# Editing a minibinder against a bacterial cupin

The target is a bacterial cupin type-2 domain-containing protein.

Target sequence: MEPVNIENLKQFSKEGFRPNIIYMGTRFKIPLICMEDGQFIPPHPSAAGIFYVVEGTAEFTIVGEVKEVGAGSIVIASHGTERGIKAKGRLVVIAFHIT

Starting binder: NKEKKKKIKKLVEKLFKKFKKEKGLSSSEILMKVGMKLSKEFIKLDIDIDQEDFEFLYKLFSKKGNLSKSDNPKDYIQRAMAYEII

In silico complex, binder last:
Amino acid sequence: MEPVNIENLKQFSKEGFRPNIIYMGTRFKIPLICMEDGQFIPPHPSAAGIFYVVEGTAEFTIVGEVKEVGAGSIVIASHGTERGIKAKGRLVVIAFHIT
Amino acid sequence: NKEKKKKIKKLVEKLFKKFKKEKGLSSSEILMKVGMKLSKEFIKLDIDIDQEDFEFLYKLFSKKGNLSKSDNPKDYIQRAMAYEII
Repeated sequence: MEPVNIENLKQFSKEGFRPNIIYMGTRFKIPLICMEDGQFIPPHPSAAGIFYVVEGTAEFTIVGEVKEVGAGSIVIASHGTERGIKAKGRLVVIAFHIT
Repeated sequence: NKEKKKKIKKLVEKLFKKFKKEKGLSSSEILMKVGMKLSKEFIKLDIDIDQEDFEFLYKLFSKKGNLSKSDNPKDYIQRAMAYEII
């Protein structure tokens, strides 16, 4: 499998969240999340997720608690926990979704 | 590889044939339903999808989906497969 450079895969849409799915396998998925300022993914339960903030600032909501994090941060949401993301400025997050 | 691409192609053709037979579906609804079902089928069939496979998939959607000039097959697949990945 060839190495992937995420700089070539960044994709933003004014119409809303459009993940560029780098990899989709049976055990995990790797979406590249690119959001414009103020775009919002409402809190919702999902599989375990590991989120690395590549660029920009995010407001993560984890079980009702809002945490503002910047580039270099890792955010972990356990399986079944609610998580949401709000972009503060242009935001790039790589995620590892464990199914 | 050739074996994986053959599996993807057969599956895409089967799903488009299936949903095109359903009454009352617009072209965009068919595209979304195919994309959503395809995501579930990849998991069921243990088929890994990387960037090269997605590019192949986009071409198949353009062809089999009869997309208009304003339609983007990548956008439909991204929207259809975005469910449950946040």

All structures and binding effects here come from computation, not experiment.

## 1. Asp48Glu

Binder Asp48, in a loop, hydrogen-bonds to target Tyr23 and rests against it. With glutamate, predicted binding is essentially unchanged, and the parent stays. Both contacts survive, suggesting that the loop accommodates either length of acidic side chain.

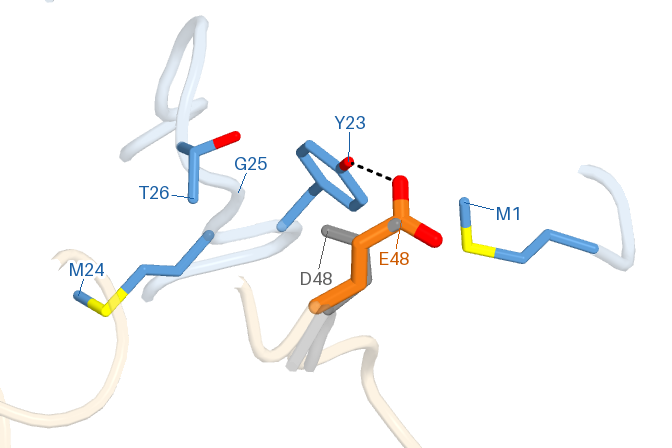
Asp48Glu near target Tyr23, Met24 and Thr26, with the old side chain gray, the new one orange and target residues blue. In every panel, a dashed line is a polar contact in that particular model; the discussion ignores those that don't recur across predictions.

## 2. Lys74Asp

Lys74, in the binder's fourth helix, hydrogen-bonds to target Gln11. The mutant ranks lower and is dropped. Its placement on the target is uncertain, but a short acid probably cannot stand in for a long, positive hydrogen-bond donor.

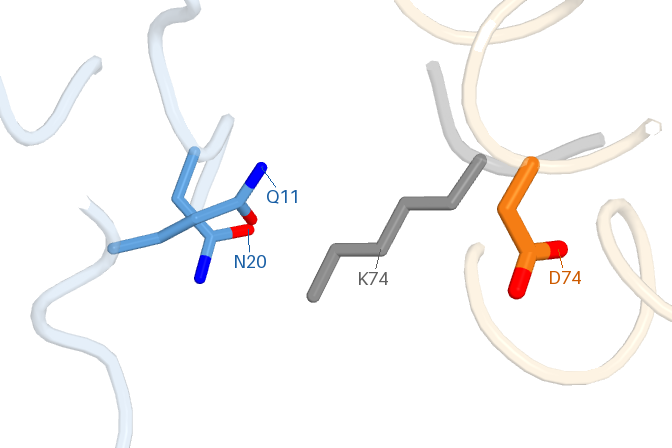
Lys74Asp, overlaid on the parent's pose, beside target Gln11 and Asn20.

## 3. Asp75Lys

Next along the helix, binder Asp75 lies against target Arg18 in a salt bridge. Lysine is predicted to destabilize the complex, so the parent stands. No reliable pose emerges, though a positive charge beside Arg18 would plausibly be repelled.

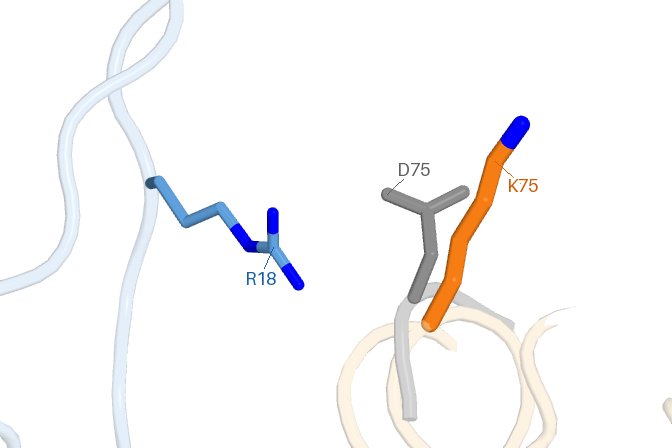
Asp75Lys beside target Arg18.

## 4. Arg79Tyr

Binder Arg79, also in helix 4, touches target Arg18 despite their like charges. Predicted affinity decreases with tyrosine, and the edit is discarded. The mutant cannot be placed with confidence. Arginine may offer reach and hydrogen bonding that outweigh the repulsion.

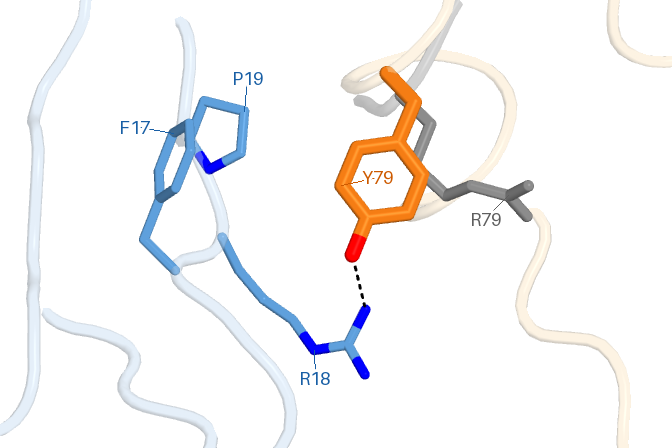
Arg79Tyr with target Phe17, Arg18 and Pro19.

## 5. Gln78Phe

Gln78, in binder helix 4, hydrogen-bonds to target Gln11 and to the backbone of Pro19, against which it also sits. This edit is expected to hurt and is not kept. The pose is doubtful, but phenylalanine cannot make those hydrogen bonds, a likely cost.

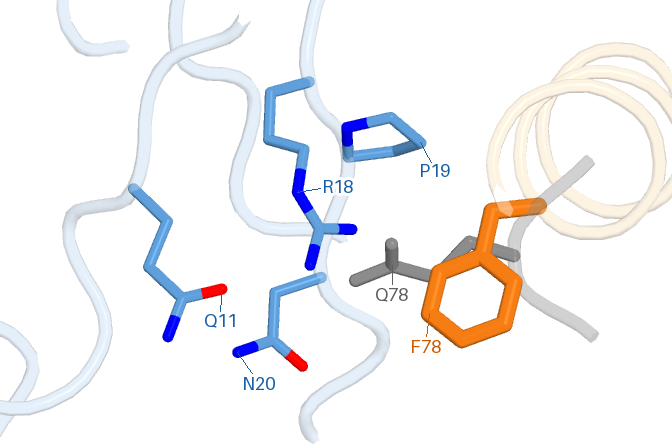
Gln78Phe among target Gln11, Arg18, Pro19 and Asn20.

## 6. Ile49Val

Binder loop residue Ile49 shares a backbone-to-backbone hydrogen bond with target Met24. The mutant ranks about level with the parent, which is retained. Valine keeps the bond, presumably because a main-chain interaction does not need isoleucine's extra carbon.

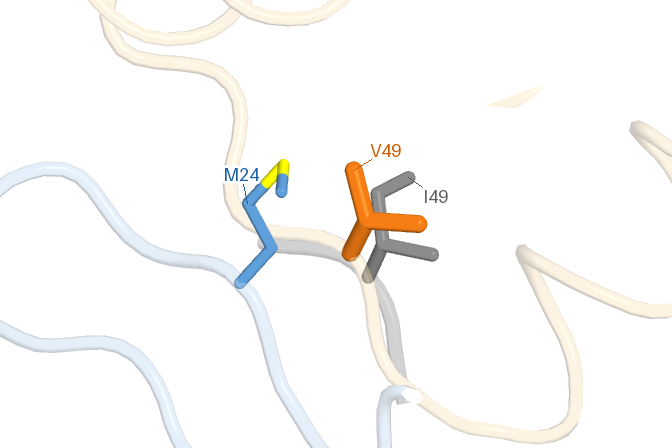
Ile49Val next to target Met24.

## 7. Ile43Asp

Ile43, in binder helix 2, only grazes target Thr26 and Lys29. Aspartate is predicted to stabilize the complex, and this mutant becomes the parent. Asp43 forms a salt bridge with Lys29, probably turning a marginal hydrophobic contact into a useful charge pair. Elsewhere, binder Gln78 shifts toward target Asn20 and Ile21, and both it and Lys74 lose their bonds to target Gln11.

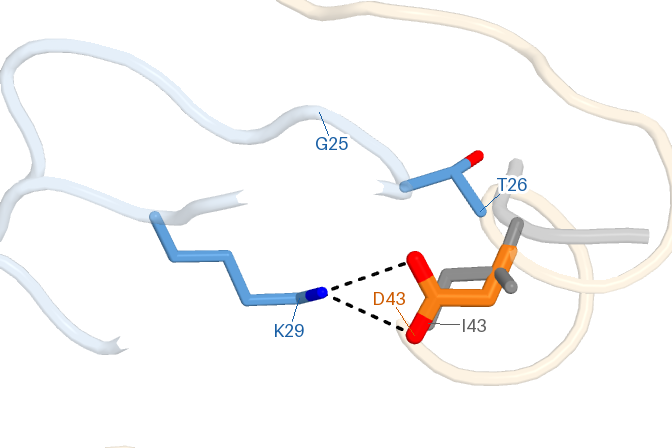
Ile43Asp with target Gly25, Thr26 and Lys29.

## 8. Asp43Asn

Binder Asp43, now paired with target Lys29, is changed to its neutral amide. Predicted binding is reduced, so aspartate stays. Asn43 merely brushes target Gly25, Thr26 and Lys29. Because the two side chains are nearly the same size, the comparison points to charge as what matters here.

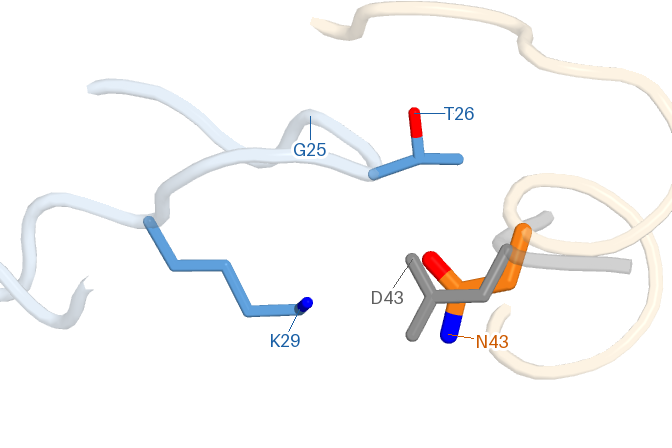
Asp43Asn with target Gly25, Thr26 and Lys29.

## 9. Asp75Ala

In the parent, binder Asp75 still has its salt bridge to target Arg18. Predicted affinity increases with alanine, which is carried forward. Ala75 nestles against Arg18, and binder Gln78 now hydrogen-bonds to that arginine while leaving target Ile21. Binder Phe42 and Phe54 gain contacts with target Met24 and Tyr23, respectively.

A small neutral residue may let Arg18 settle into a better arrangement, which long, positive lysine would not allow. A modelled salt bridge is not necessarily the best use of a position.

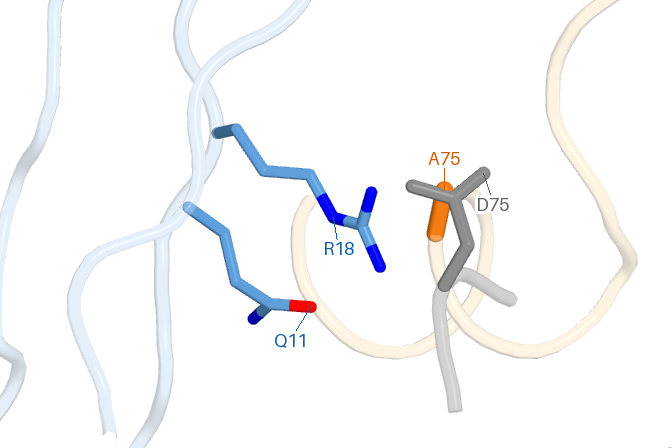
Ala75 in place of Asp75, near target Gln11 and Arg18.

## 10. Arg79Gln

Binder Arg79 now hydrogen-bonds to target Ser13 and the backbones of Gly16 and Phe17, and leans on Pro19. The mutant ranks far lower and is rejected. Gln79 makes no lasting contact with the target, and binder Phe42 and Phe54 lose their recent gains. Glutamine probably lacks the length and the array of donors needed to hold this target loop.

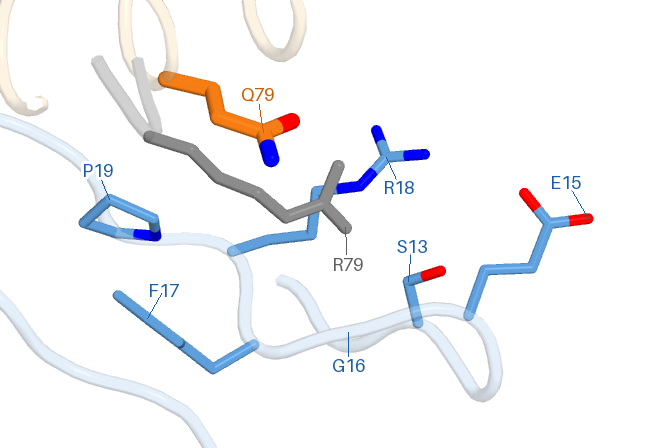
Arg79Gln beside target Ser13 and the stretch from Glu15 to Pro19.

## 11. Gln78Val

Here binder Gln78 hydrogen-bonds to target Arg18 and Asn20 and touches Pro19. Valine is predicted to destabilize the complex greatly, leaving the parent in place. The model finds no dependable binding arrangement. With both a large and a small hydrophobe faring worse, the missing polar amide seems the likeliest cause.

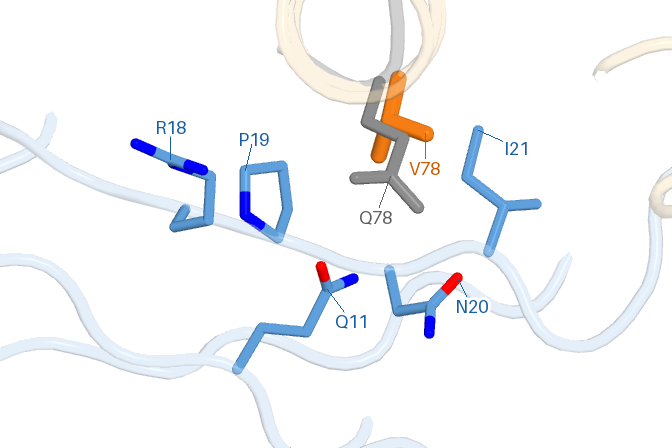
Gln78Val with target Gln11 and Arg18 through Ile21.

## 12. Arg79Leu

This edit also replaces binder Arg79, with its bonds to target Ser13, Gly16 and Phe17 and its contact with Pro19. Predicted affinity decreases sharply, and arginine is kept. Leucine's position is unresolved, but it has no side-chain donors. Aromatic, amide and aliphatic replacements have all fallen short, suggesting a need for arginine's long, charged side chain.

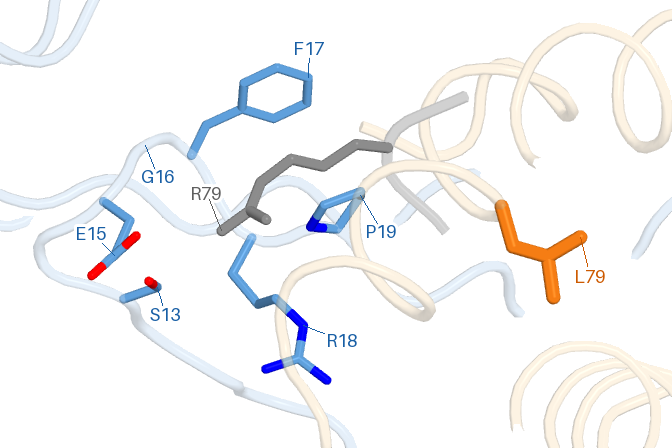
Arg79Leu, superimposed on the parent's pose, beside target Ser13 and Glu15 through Pro19.

## 13. Glu22Lys

Binder Glu22 sits in a loop and has no persistent contact with the target. The charge reversal is expected to hurt badly and is not adopted. Lys22 also stays clear of the target, yet binder Phe54 loses target Tyr23 and binder Arg79 loses its bond to target Ser13. The contacts do not explain how this distant edit acts.

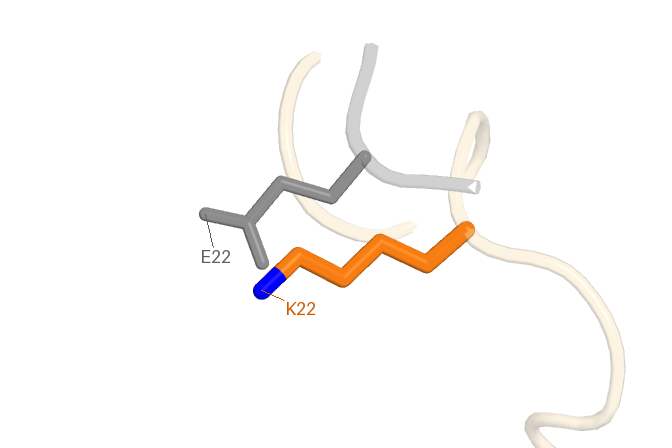
Glu22Lys, with no target residue close enough to draw.

## 14. Ile86Met

The binder's C-terminal Ile86 lies among target Phe17, Ile33, Ile41 and His44, and its backbone hydrogen-bonds to target Arg83. Predicted binding is about the same with methionine, so Ile86 remains. Met86 keeps the contacts with Ile33 and Ile41, while its backbone bonds to target His44 and Ser46 instead. Binder Ile85 loses a backbone bond to target His97. This largely hydrophobic site appears to accept either side chain.

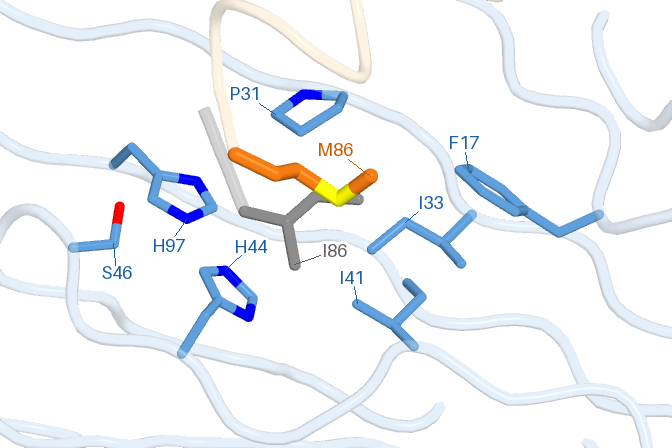
Ile86Met near target Phe17, Ile33, Ile41, His44 and Ser46.

## 15. Ile85Met

Ile85, at the end of binder helix 4, contacts target Ile21, Lys29, Pro31 and His97, with a backbone hydrogen bond to His97. Predicted binding is improved, making this mutant the parent. Met85 preserves all these contacts and also reaches target Met24, so its longer, unbranched chain probably fills the site better. Binder Asp48 gains a bond to the backbone of target Thr26 and Gln78 regains target Gln11, although Arg79 lets go of target Ser13 and Pro19.

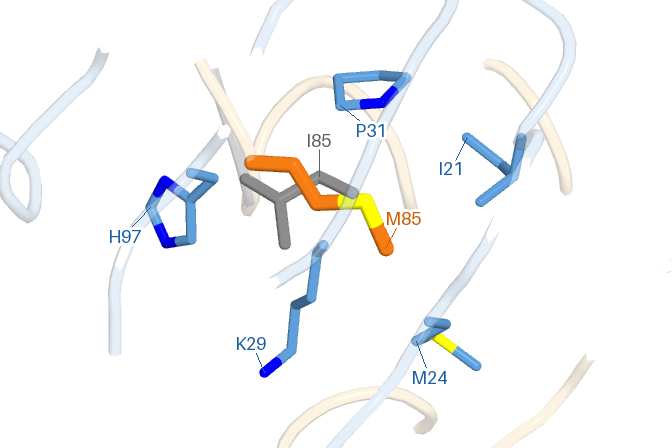
Ile85Met among target Ile21, Met24, Lys29, Pro31 and His97.

## 16. Lys74Asp

In the current parent, binder Lys74 makes only glancing contact with target Arg18. Aspartate is predicted to destabilize the complex and is set aside. Asp74 does form a salt bridge with Arg18, but other contacts are reshuffled, with binder Asp48, Phe54 and Gln78 losing interactions with target Thr26, Tyr23 and Gln11, respectively. As at position 75, an acid paired with Arg18 may favor a poorer overall arrangement.

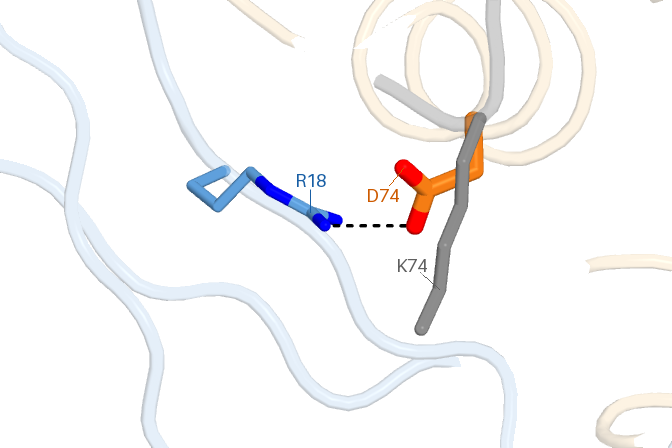
Lys74Asp beside target Arg18.

## 17. Ser39Ala

Ser39, in binder helix 2, lightly touches target Met24 and Lys29. The mutant ranks much lower, and serine is retained. Ala39 still skims Met24, while binder Arg79 and Ala82 lose contact with target Phe17, though Arg79 recovers Ser13 and Pro19. The hydroxyl may matter, but these contacts do not account for so large an effect.

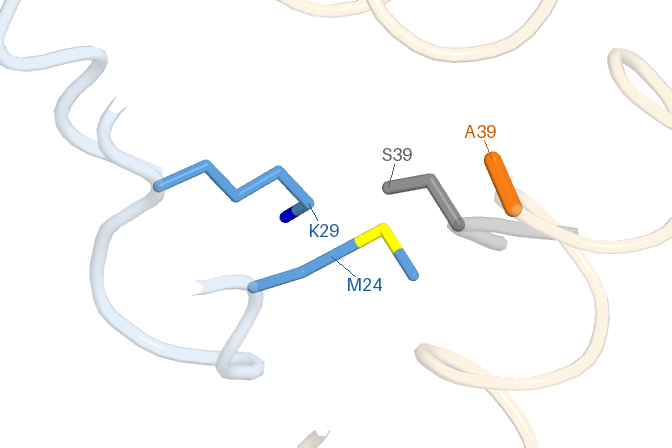
Ser39Ala near target Met24 and Lys29.

## 18. Asn72Lys

Asn72, in the binder loop before helix 4, has no regular partner on the target. Lysine is expected to help, and the edit is kept. Lys72 has no such partner either, but binder Arg79 gains hydrogen bonds to target Ser13 and the Gly16 backbone, plus contact with Pro19, while binder Ala82 loses target Phe17. Any benefit is probably indirect, perhaps through the positioning of helix 4.

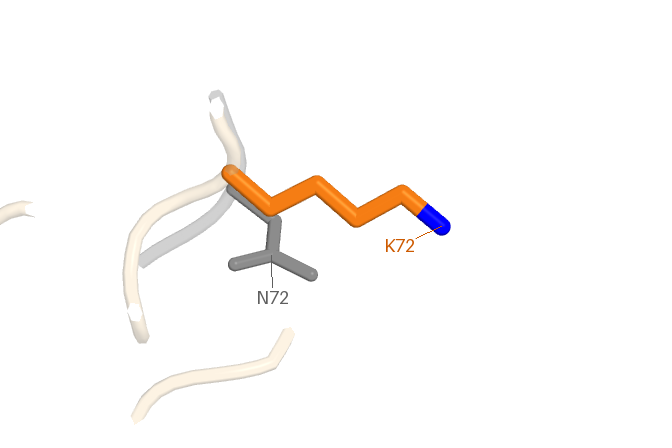
Asn72Lys, with no target residue near enough to show.

## The resulting design

The best design carries Ile43Asp, Asn72Lys, Asp75Ala and Ile85Met. It ranks far higher in predicted binding than the starting binder, and its interface is modelled with confidence.

Final binder: NKEKKKKIKKLVEKLFKKFKKEKGLSSSEILMKVGMKLSKEFDKLDIDIDQEDFEFLYKLFSKKGNLSKSDKPKAYIQRAMAYEMI

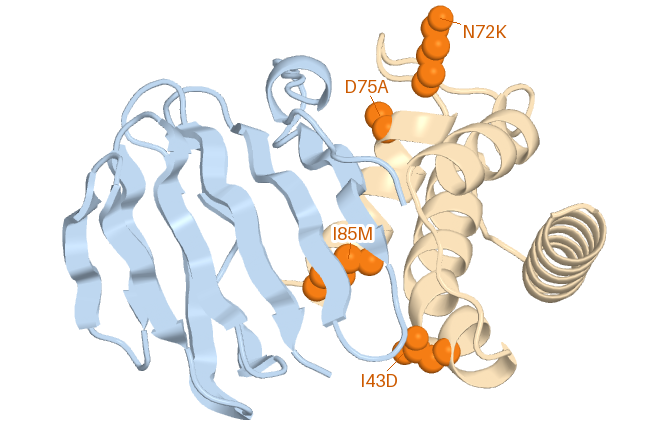
The whole final complex, with the target pale blue, the binder pale orange and side chains changed from the start as orange spheres.

## What this target wants

The predictions favor a polar face on binder helix 4. Gln78 hydrogen-bonds to target Gln11, Arg18 and Asn20, while Arg79 holds target Ser13 and the Gly16 and Phe17 backbones. Every replacement tried at these two positions lowers predicted affinity. Beside target Arg18, small, neutral alanine is preferred at binder position 75, whereas target Lys29 favors a negative charge at binder position 43.

Hydrophobic contacts carry much of the rest. Binder Phe42, Phe54, Met81 and Met85 gather around target Met24, with methionine preferred to isoleucine at 85. Binder position 86 accepts either beside target Ile33 and Ile41. Binder Asp48, Ile49 and Gln51 add hydrogen bonds along target Ile21 to Thr26, and the conservative swaps at 48 and 49 are tolerated.

Away from direct contact, the predictions favor lysine over asparagine at binder position 72. They argue against hydrophobic residues at binder positions 78 and 79, aspartate at 74, lysine at 75 or 22, alanine at 39, and removing the charge at 43.